Scientist: The target is a DUF2200 domain-containing protein from the Terrabacteria group.

Target sequence: MDAAIRWLTGFDDDALSYHLGAGITFAHFFAEARINPGTAKITGTVCGVRVETLEDPLMQQIRWLDKLVDELAKGRPLQKILRD

Starting minibinder: MSAEEFLEELKRRREESPVGFADLLYERARTEKDPLGFLKAIARLMSDKELEEFSDDLLRRYIEAIRKGEPVGKGIIFNLAYNVIRSVLEERSQ

The two are predicted to dock like this:
Amino acid sequence: MDAAIRWLTGFDDDALSYHLGAGITFAHFFAEARINPGTAKITGTVCGVRVETLEDPLMQQIRWLDKLVDELAKGRPLQKILRD
Amino acid sequence: MSAEEFLEELKRRREESPVGFADLLYERARTEKDPLGFLKAIARLMSDKELEEFSDDLLRRYIEAIRKGEPVGKGIIFNLAYNVIRSVLEERSQ
Repeated sequence: MDAAIRWLTGFDDDALSYHLGAGITFAHFFAEARINPGTAKITGTVCGVRVETLEDPLMQQIRWLDKLVDELAKGRPLQKILRD
Repeated sequence: MSAEEFLEELKRRREESPVGFADLLYERARTEKDPLGFLKAIARLMSDKELEEFSDDLLRRYIEAIRKGEPVGKGIIFNLAYNVIRSVLEERSQ
């Protein structure tokens, strides 16, 4: 799970641990992130919504995370989850 | 505490507070080295009906956590738990 979050956000291990431990909101968490440009390849439905059609930047970032976590939960190999 | 014992505690908490069980689940899952494996073990003990009910409540709790500006780490666990339940339901429908 941490590897997918690091890929999405550009955080290294120390930055991820710091931000998760700091108790910050999703909005602040993503404001500190450098979103991986591979997110352009994330498609499909999460929670009944296609992630590529969202207009709200924060909600889109949250839905990208949702999609990666869904794929992890379904046992997809990490190398296929990370859209490098 | 065994996965079965913890599930019974979750069910009791859910009867008292439909969303309070999610917070109990978070507190337990945050201590696991493998939260995914832990949550799968819990989910596989539940019936399809129980899984649907838990997933609905978890999704609502997740949306609430985002809206209220609760800690991101907490929201991530709610999201993981929701998706684990959906994955188990999907496996059973095949």

Every structure and binding effect here is a computed prediction, not a measurement.

Does I66L+G73M make the binder less effective at binding the target?

Colleague: No, it is predicted to be about equally effective. At binder position 66, in helix 4, leucine lies against target F26 and I62 just as isoleucine does. In helix 5, methionine reaches target L20, which glycine only grazes. Meanwhile, binder Y62, V72 and N79 lose their packing against target F26, I24 and V69, respectively, perhaps offsetting that addition. The starting design remains the reference.

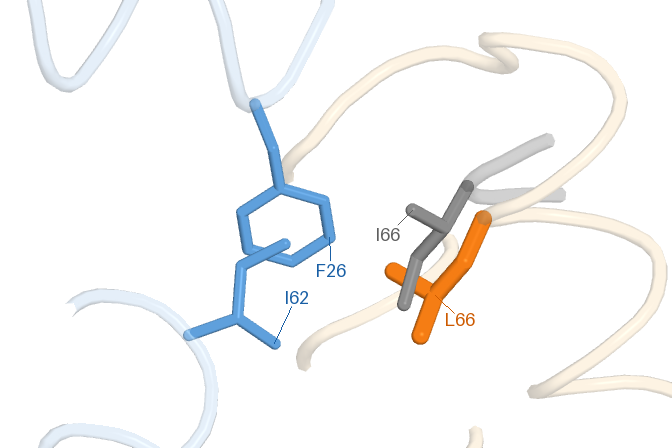
Binder I66L beside target F26 and I62, with the old side chain gray, the new one orange and target residues blue. The close-ups each come from a single predicted structure, whose polar contacts are dashed; some don't hold up in repeat predictions, and the text doesn't count them.

Scientist: Is the E70D+V72L variant predicted to improve on the reference?

Colleague: No, it is a large step backward, and the binder cannot be placed reliably on the target. In the reference, binder V72 in helix 5 forms a backbone-to-backbone hydrogen bond with target I24 and nestles among I24, F26 and F29. Binder loop residue E70 only brushes the target. Leucine may fit that hydrophobic site poorly, but neither substitution can be blamed alone.

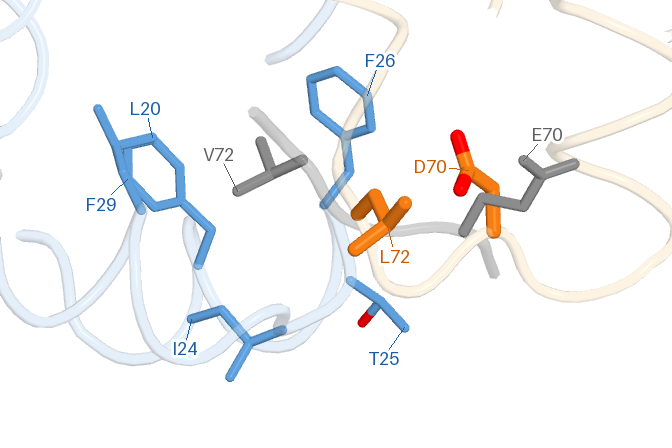
Binder E70D+V72L laid onto the reference pose, with target L20, I24, T25, F26 and F29.

Scientist: Does V84K reduce the binder's affinity?

Colleague: Yes, predicted affinity falls sharply. Binder V84, in helix 5, hardly reaches target A73, whereas lysine lies against it and hydrogen-bonds to its backbone. However, binder K40 loses its own bond to that backbone, and binder S87 and V72 lose packing against target A73 and I24, respectively. The new lysine may compete with K40 for the same spot.

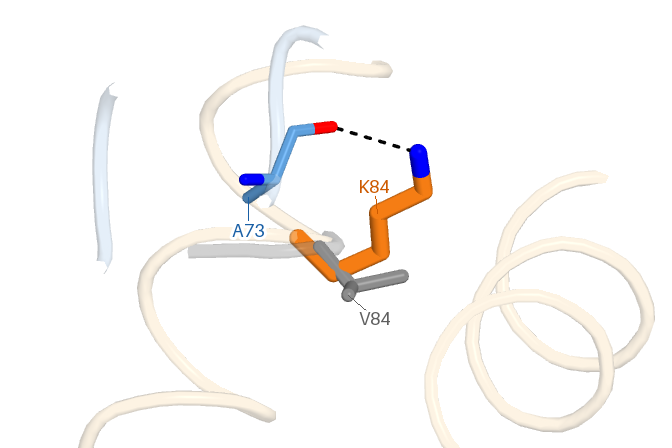
Binder V84K beside target A73.

Scientist: If V72I+V84T were made, would binding suffer?

Colleague: Yes, it is expected to suffer. Binder I72 keeps valine's backbone bond and hydrophobic partners, and the more polar T84 still only skims target A73. The losses lie elsewhere in helix 5, where binder I76, N83 and S87 stop resting against target I5, V69 and A73, respectively. The pair may shift how that helix sits.

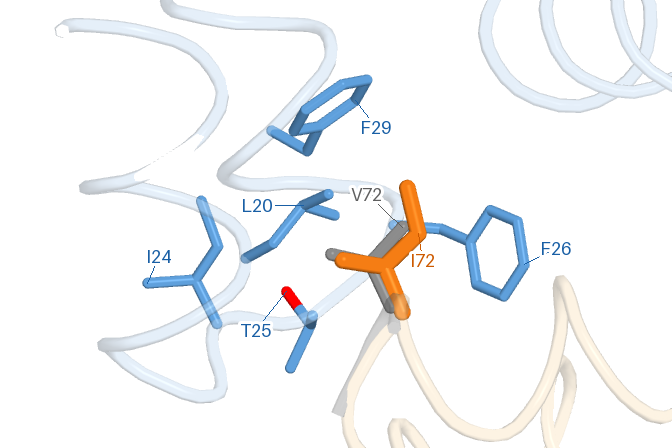
Binder V72I with target L20, I24, T25, F26 and F29.

Scientist: Quick check on N83S: gain, loss or wash?

Colleague: A predicted gain. Binder N83, in helix 5, leans on target V69 and D70, while serine keeps only V69. A smaller polar side chain may let the helix settle more comfortably, though the contacts alone do not explain the improvement. This variant becomes the reference.

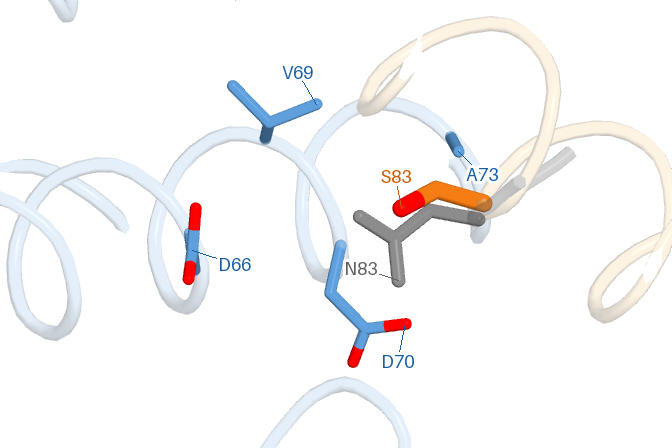
Binder N83S with target D66, V69, D70 and A73.

Scientist: I need a binder at least as good as the reference. Does G75L clear that bar?

Colleague: No, its predicted binding falls short. Binder G75, in helix 5, scarcely meets target F26. Leucine rests against that aromatic residue, and binder V72 also picks up target L20. These added hydrophobic contacts look favorable and leave the decline unexplained. Glycine stays.

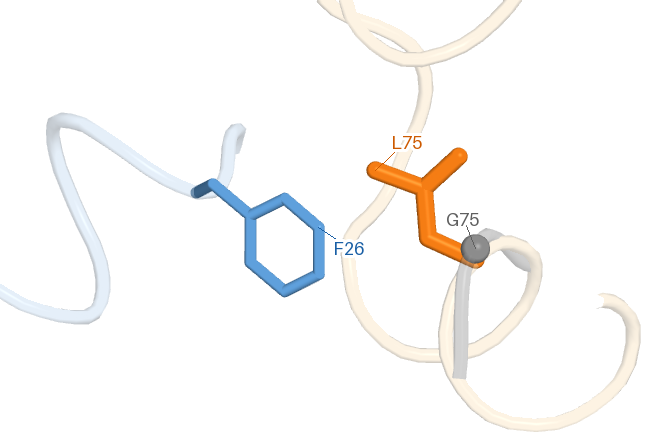
Binder G75L beside target F26.

Scientist: Does P35K+N79T render the binder less effective?

Colleague: No, it is modelled as more effective. In helix 5, binder T79 keeps asparagine's hydrogen bond to target D66 and its contact with V69, but no longer presses against D66. In helix 3, binder K35 grazes target M1, where proline has no steady contact. Binder L36, L59 and S83 also gain contacts with target A73, C47 and D70, respectively. That suggests better overall seating, though the credit cannot be divided. Both substitutions join N83S in the reference.

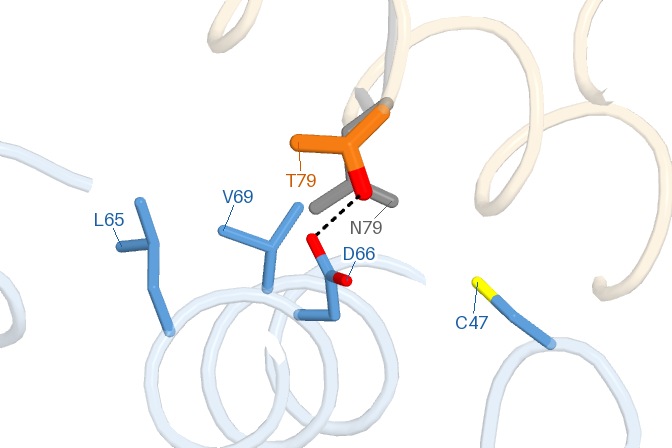
Binder N79T with target C47, L65, D66 and V69.

Scientist: Is E52D+G75L predicted to be an improvement on this new reference?

Colleague: No, it is roughly equal. Neither acidic residue at binder position 52, in helix 4, makes steady contact with the target. Binder L75 again meets target F26 and binder V72 gains target L20, while binder Y82 loses target C47. Neither substitution is kept.

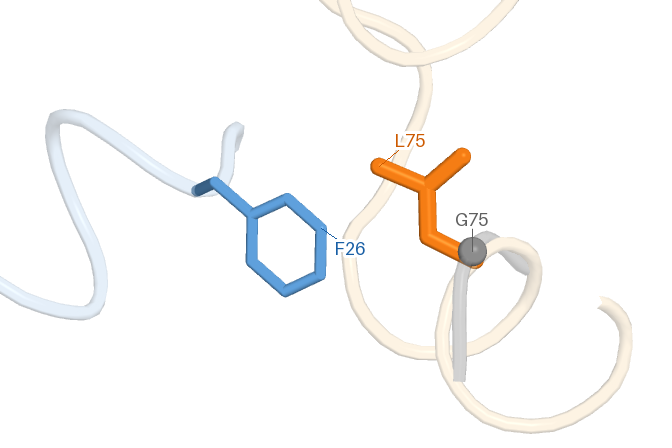
Binder G75L, from E52D+G75L, beside target F26.

Scientist: Does G75L alone reduce this reference's affinity?

Colleague: No, it leaves predicted affinity about where it is. Leucine again turns a glancing contact with target F26 into a fuller one, and binder V72 adds target L20. The same substitution is unfavorable without P35K+N79T, so its cost seems to depend on the surrounding sequence. It helps in neither setting and is left out.

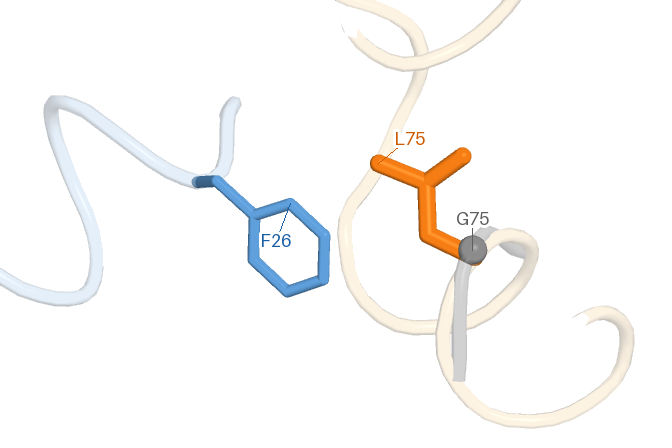
Binder G75L as a single substitution, beside target F26.

Scientist: Would binding suffer with P71R?

Colleague: No, it is expected to hold steady. Proline and arginine both lie against target G23 from this binder loop position, although binder I76 loses target L65 in the variant. Proline's rigid ring therefore seems dispensable, but the positive charge brings no evident benefit. The reference keeps P71.

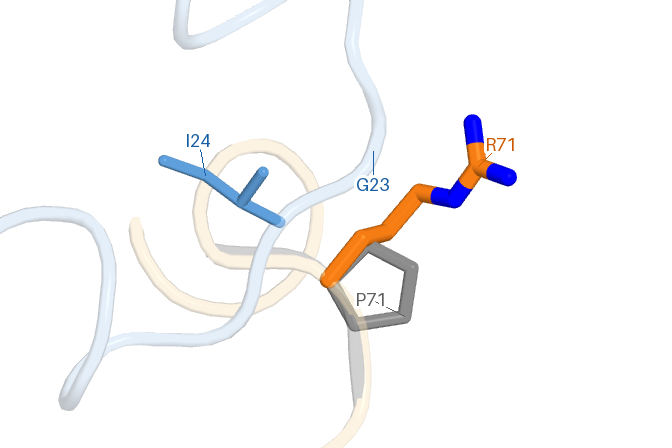
Binder P71R with target G23 and I24.

Scientist: Is Y62H+S87H a gain, a loss or a wash?

Colleague: A predicted loss. In helix 4, binder H62 retains tyrosine's contact with target F26 and hydrogen bond to D66, but not its packing against D66. In helix 5, binder H87 keeps target K74 while giving up serine's contact and backbone hydrogen bond with A73. Binder K40 also loses its bond to target A73, and binder S83 loses target V69. A new contact between binder T79 and target D66 and a hydrogen bond from binder S83 to target D70 apparently do not compensate.

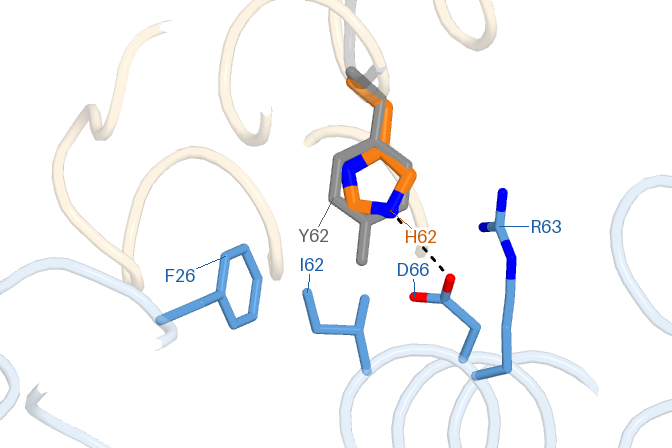
Binder Y62H with target F26, I62, R63 and D66.

Scientist: Does Y62H+V84T at least match the reference?

Colleague: No, its computed binding falls short. Binder H62 keeps tyrosine's partners, and T84, like valine, only brushes target A73. The changes at binder K40, T79 and S83 recur, however, and binder I76 loses target I5. The shorter histidine may need the binder to shift to reach target D66, though V84T could contribute too.

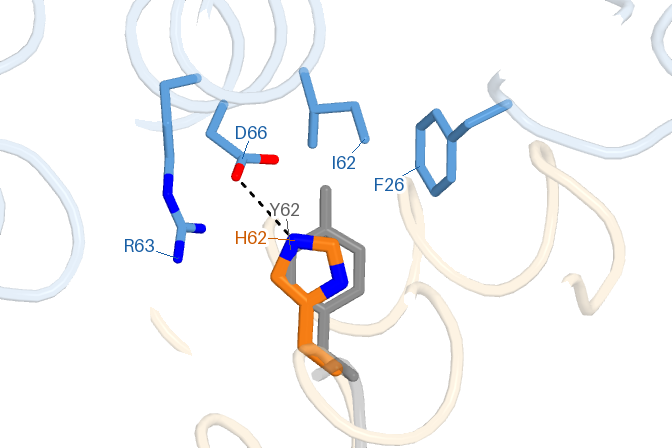
Binder Y62H, from Y62H+V84T, with target F26, I62, R63 and D66.

Scientist: Does L80K make the binder less effective?

Colleague: Yes, it is predicted to be far less effective. Binder L80, in helix 5, sits against the hydrophobic target residues M1 and V69. With lysine, no dependable bound arrangement emerges. A likely reason is the cost of pulling a charged group out of water onto a nonpolar surface.

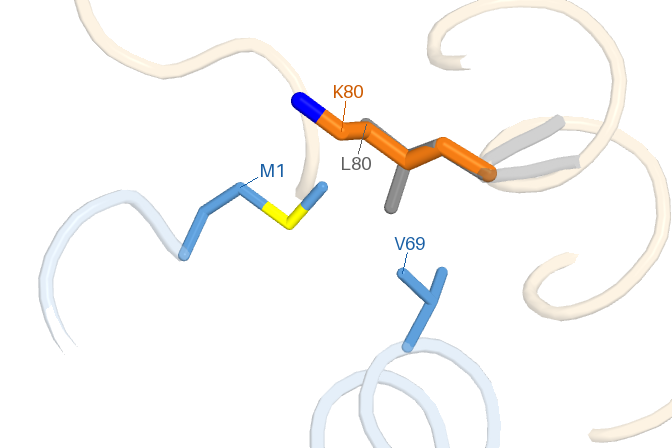
Binder L80K with target M1 and V69.

Scientist: Is E70W+L80F predicted to improve on the reference?

Colleague: No, it is a step backward. Binder W70, like glutamate, only skims target I24, T25 and F26. Binder F80 keeps target M1 and V69 and adds L72 and A73, while binder K35 and V84 engage target M1 and A73, respectively. But binder L36 and K40 lose their hold on target A73, and binder L59 loses target C47. The larger ring at 80 may crowd out helix 3, though its effect is not isolated.

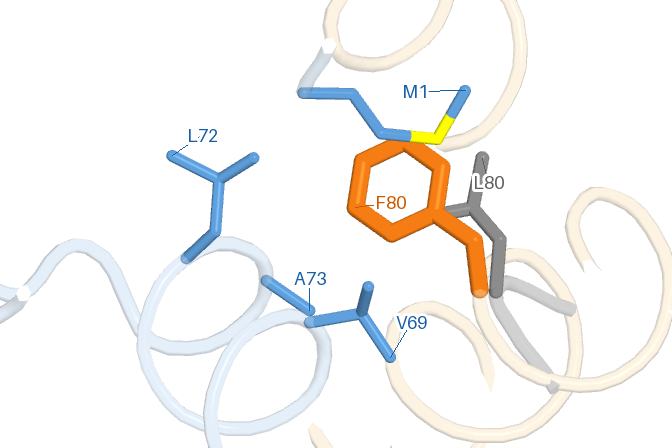
Binder L80F with target M1, V69, L72 and A73.

Scientist: Does I63L reduce affinity for the target?

Colleague: No, modelled affinity is essentially unchanged. Binder I63, in helix 4, has no lasting target contact, and leucine only just reaches target R63. A similar hydrophobic residue at the margin of the interface plausibly matters little. The reference stands.

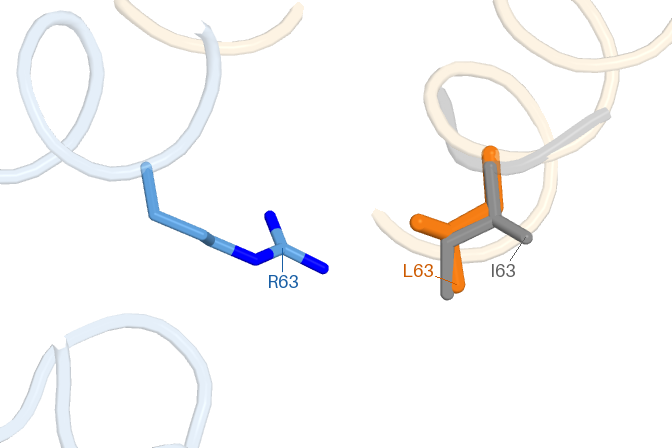
Binder I63L beside target R63.

Scientist: If E70L+V72A were made, would binding suffer?

Colleague: Yes, predicted binding suffers. Binder position 70 remains peripheral. Binder A72 keeps the backbone bond to target I24 and the contacts with F26 and F29, but loses valine's packing against I24. Binder I76 gains target F26, while binder L59 and Y82 both lose target C47. Alanine may underfill the site, although E70L could share the blame.

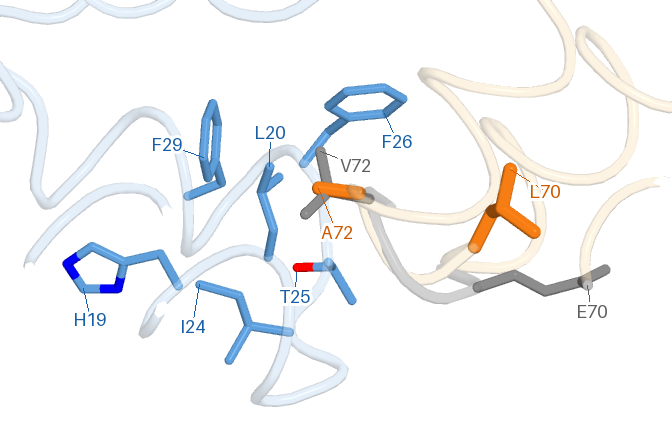
Binder E70L+V72A with target H19, L20, I24, T25, F26 and F29.

Scientist: And Y62H+V72I: gain, loss or wash?

Colleague: A predicted loss. Binder H62 keeps tyrosine's contacts, and binder I72 adds target F30 and L65 to valine's. Binder I66, T79 and S83 gain interactions with target M59, D66 and D70, respectively. Yet binder I76 loses target I5 and, as in every Y62H variant, binder K40 loses its bond to target A73 and binder S83 loses target V69. Filling one site more fully may come with poorer seating elsewhere, but the two effects cannot be separated.

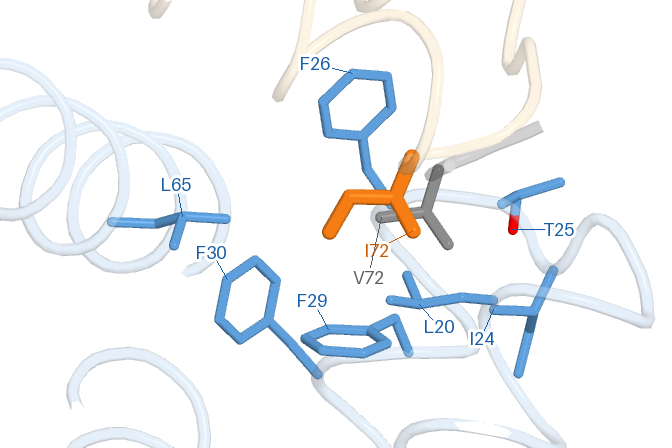
Binder V72I with target L20, I24, T25, F26, F29, F30 and L65.

Scientist: Which design comes out best overall?

Colleague: The one carrying P35K+N79T+N83S. It is predicted to bind far better than the starting design, and its interface is modelled with confidence.

Final sequence: MSAEEFLEELKRRREESPVGFADLLYERARTEKDKLGFLKAIARLMSDKELEEFSDDLLRRYIEAIRKGEPVGKGIIFTLAYSVIRSVLEERSQ

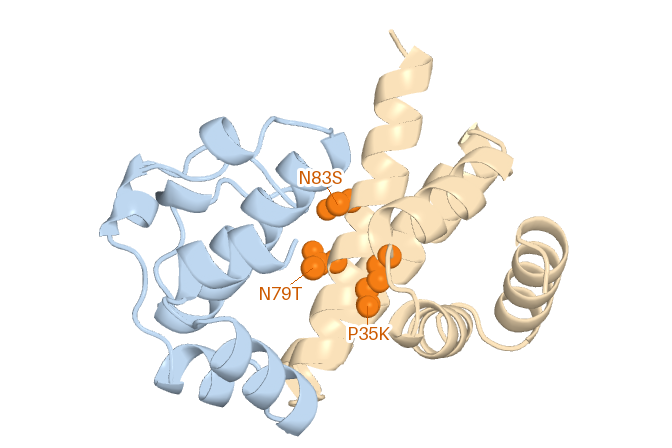
The final complex, with the target pale blue, the binder pale orange and the P35K+N79T+N83S side chains as orange spheres.

Scientist: What does this target want from a binder?

Colleague: The predictions favor closely fitted hydrophobic side chains at the center. Binder V72 sits among target I24, F26 and F29, with a backbone bond to I24. Binder I66 covers target F26 and I62, binder I76 and L80 cover the target patch of M1, I5, L65 and V69, and binder L59 and Y82 meet target C47.

Around these, they favor polar anchors. Binder Y62 and T79 hydrogen-bond to target D66, binder K40 and S87 bond to the backbone of target A73 with binder L36 alongside, and binder E90 forms a salt bridge with target K74. At binder position 83, the smaller serine is favored over asparagine, while K35 and T79 are supported only as a pair.

They argue against lysine at binder positions 80 and 84. Variants replacing binder Y62, V72 or S87, or carrying L80F or V84T, also fare worse, though always with a second substitution present. Extra bulk at binder positions 73 and 75 shows no benefit. Above all, the predictions favor keeping the hydrophobic fit and the hydrogen bonds to target A73 over adding contacts at their expense.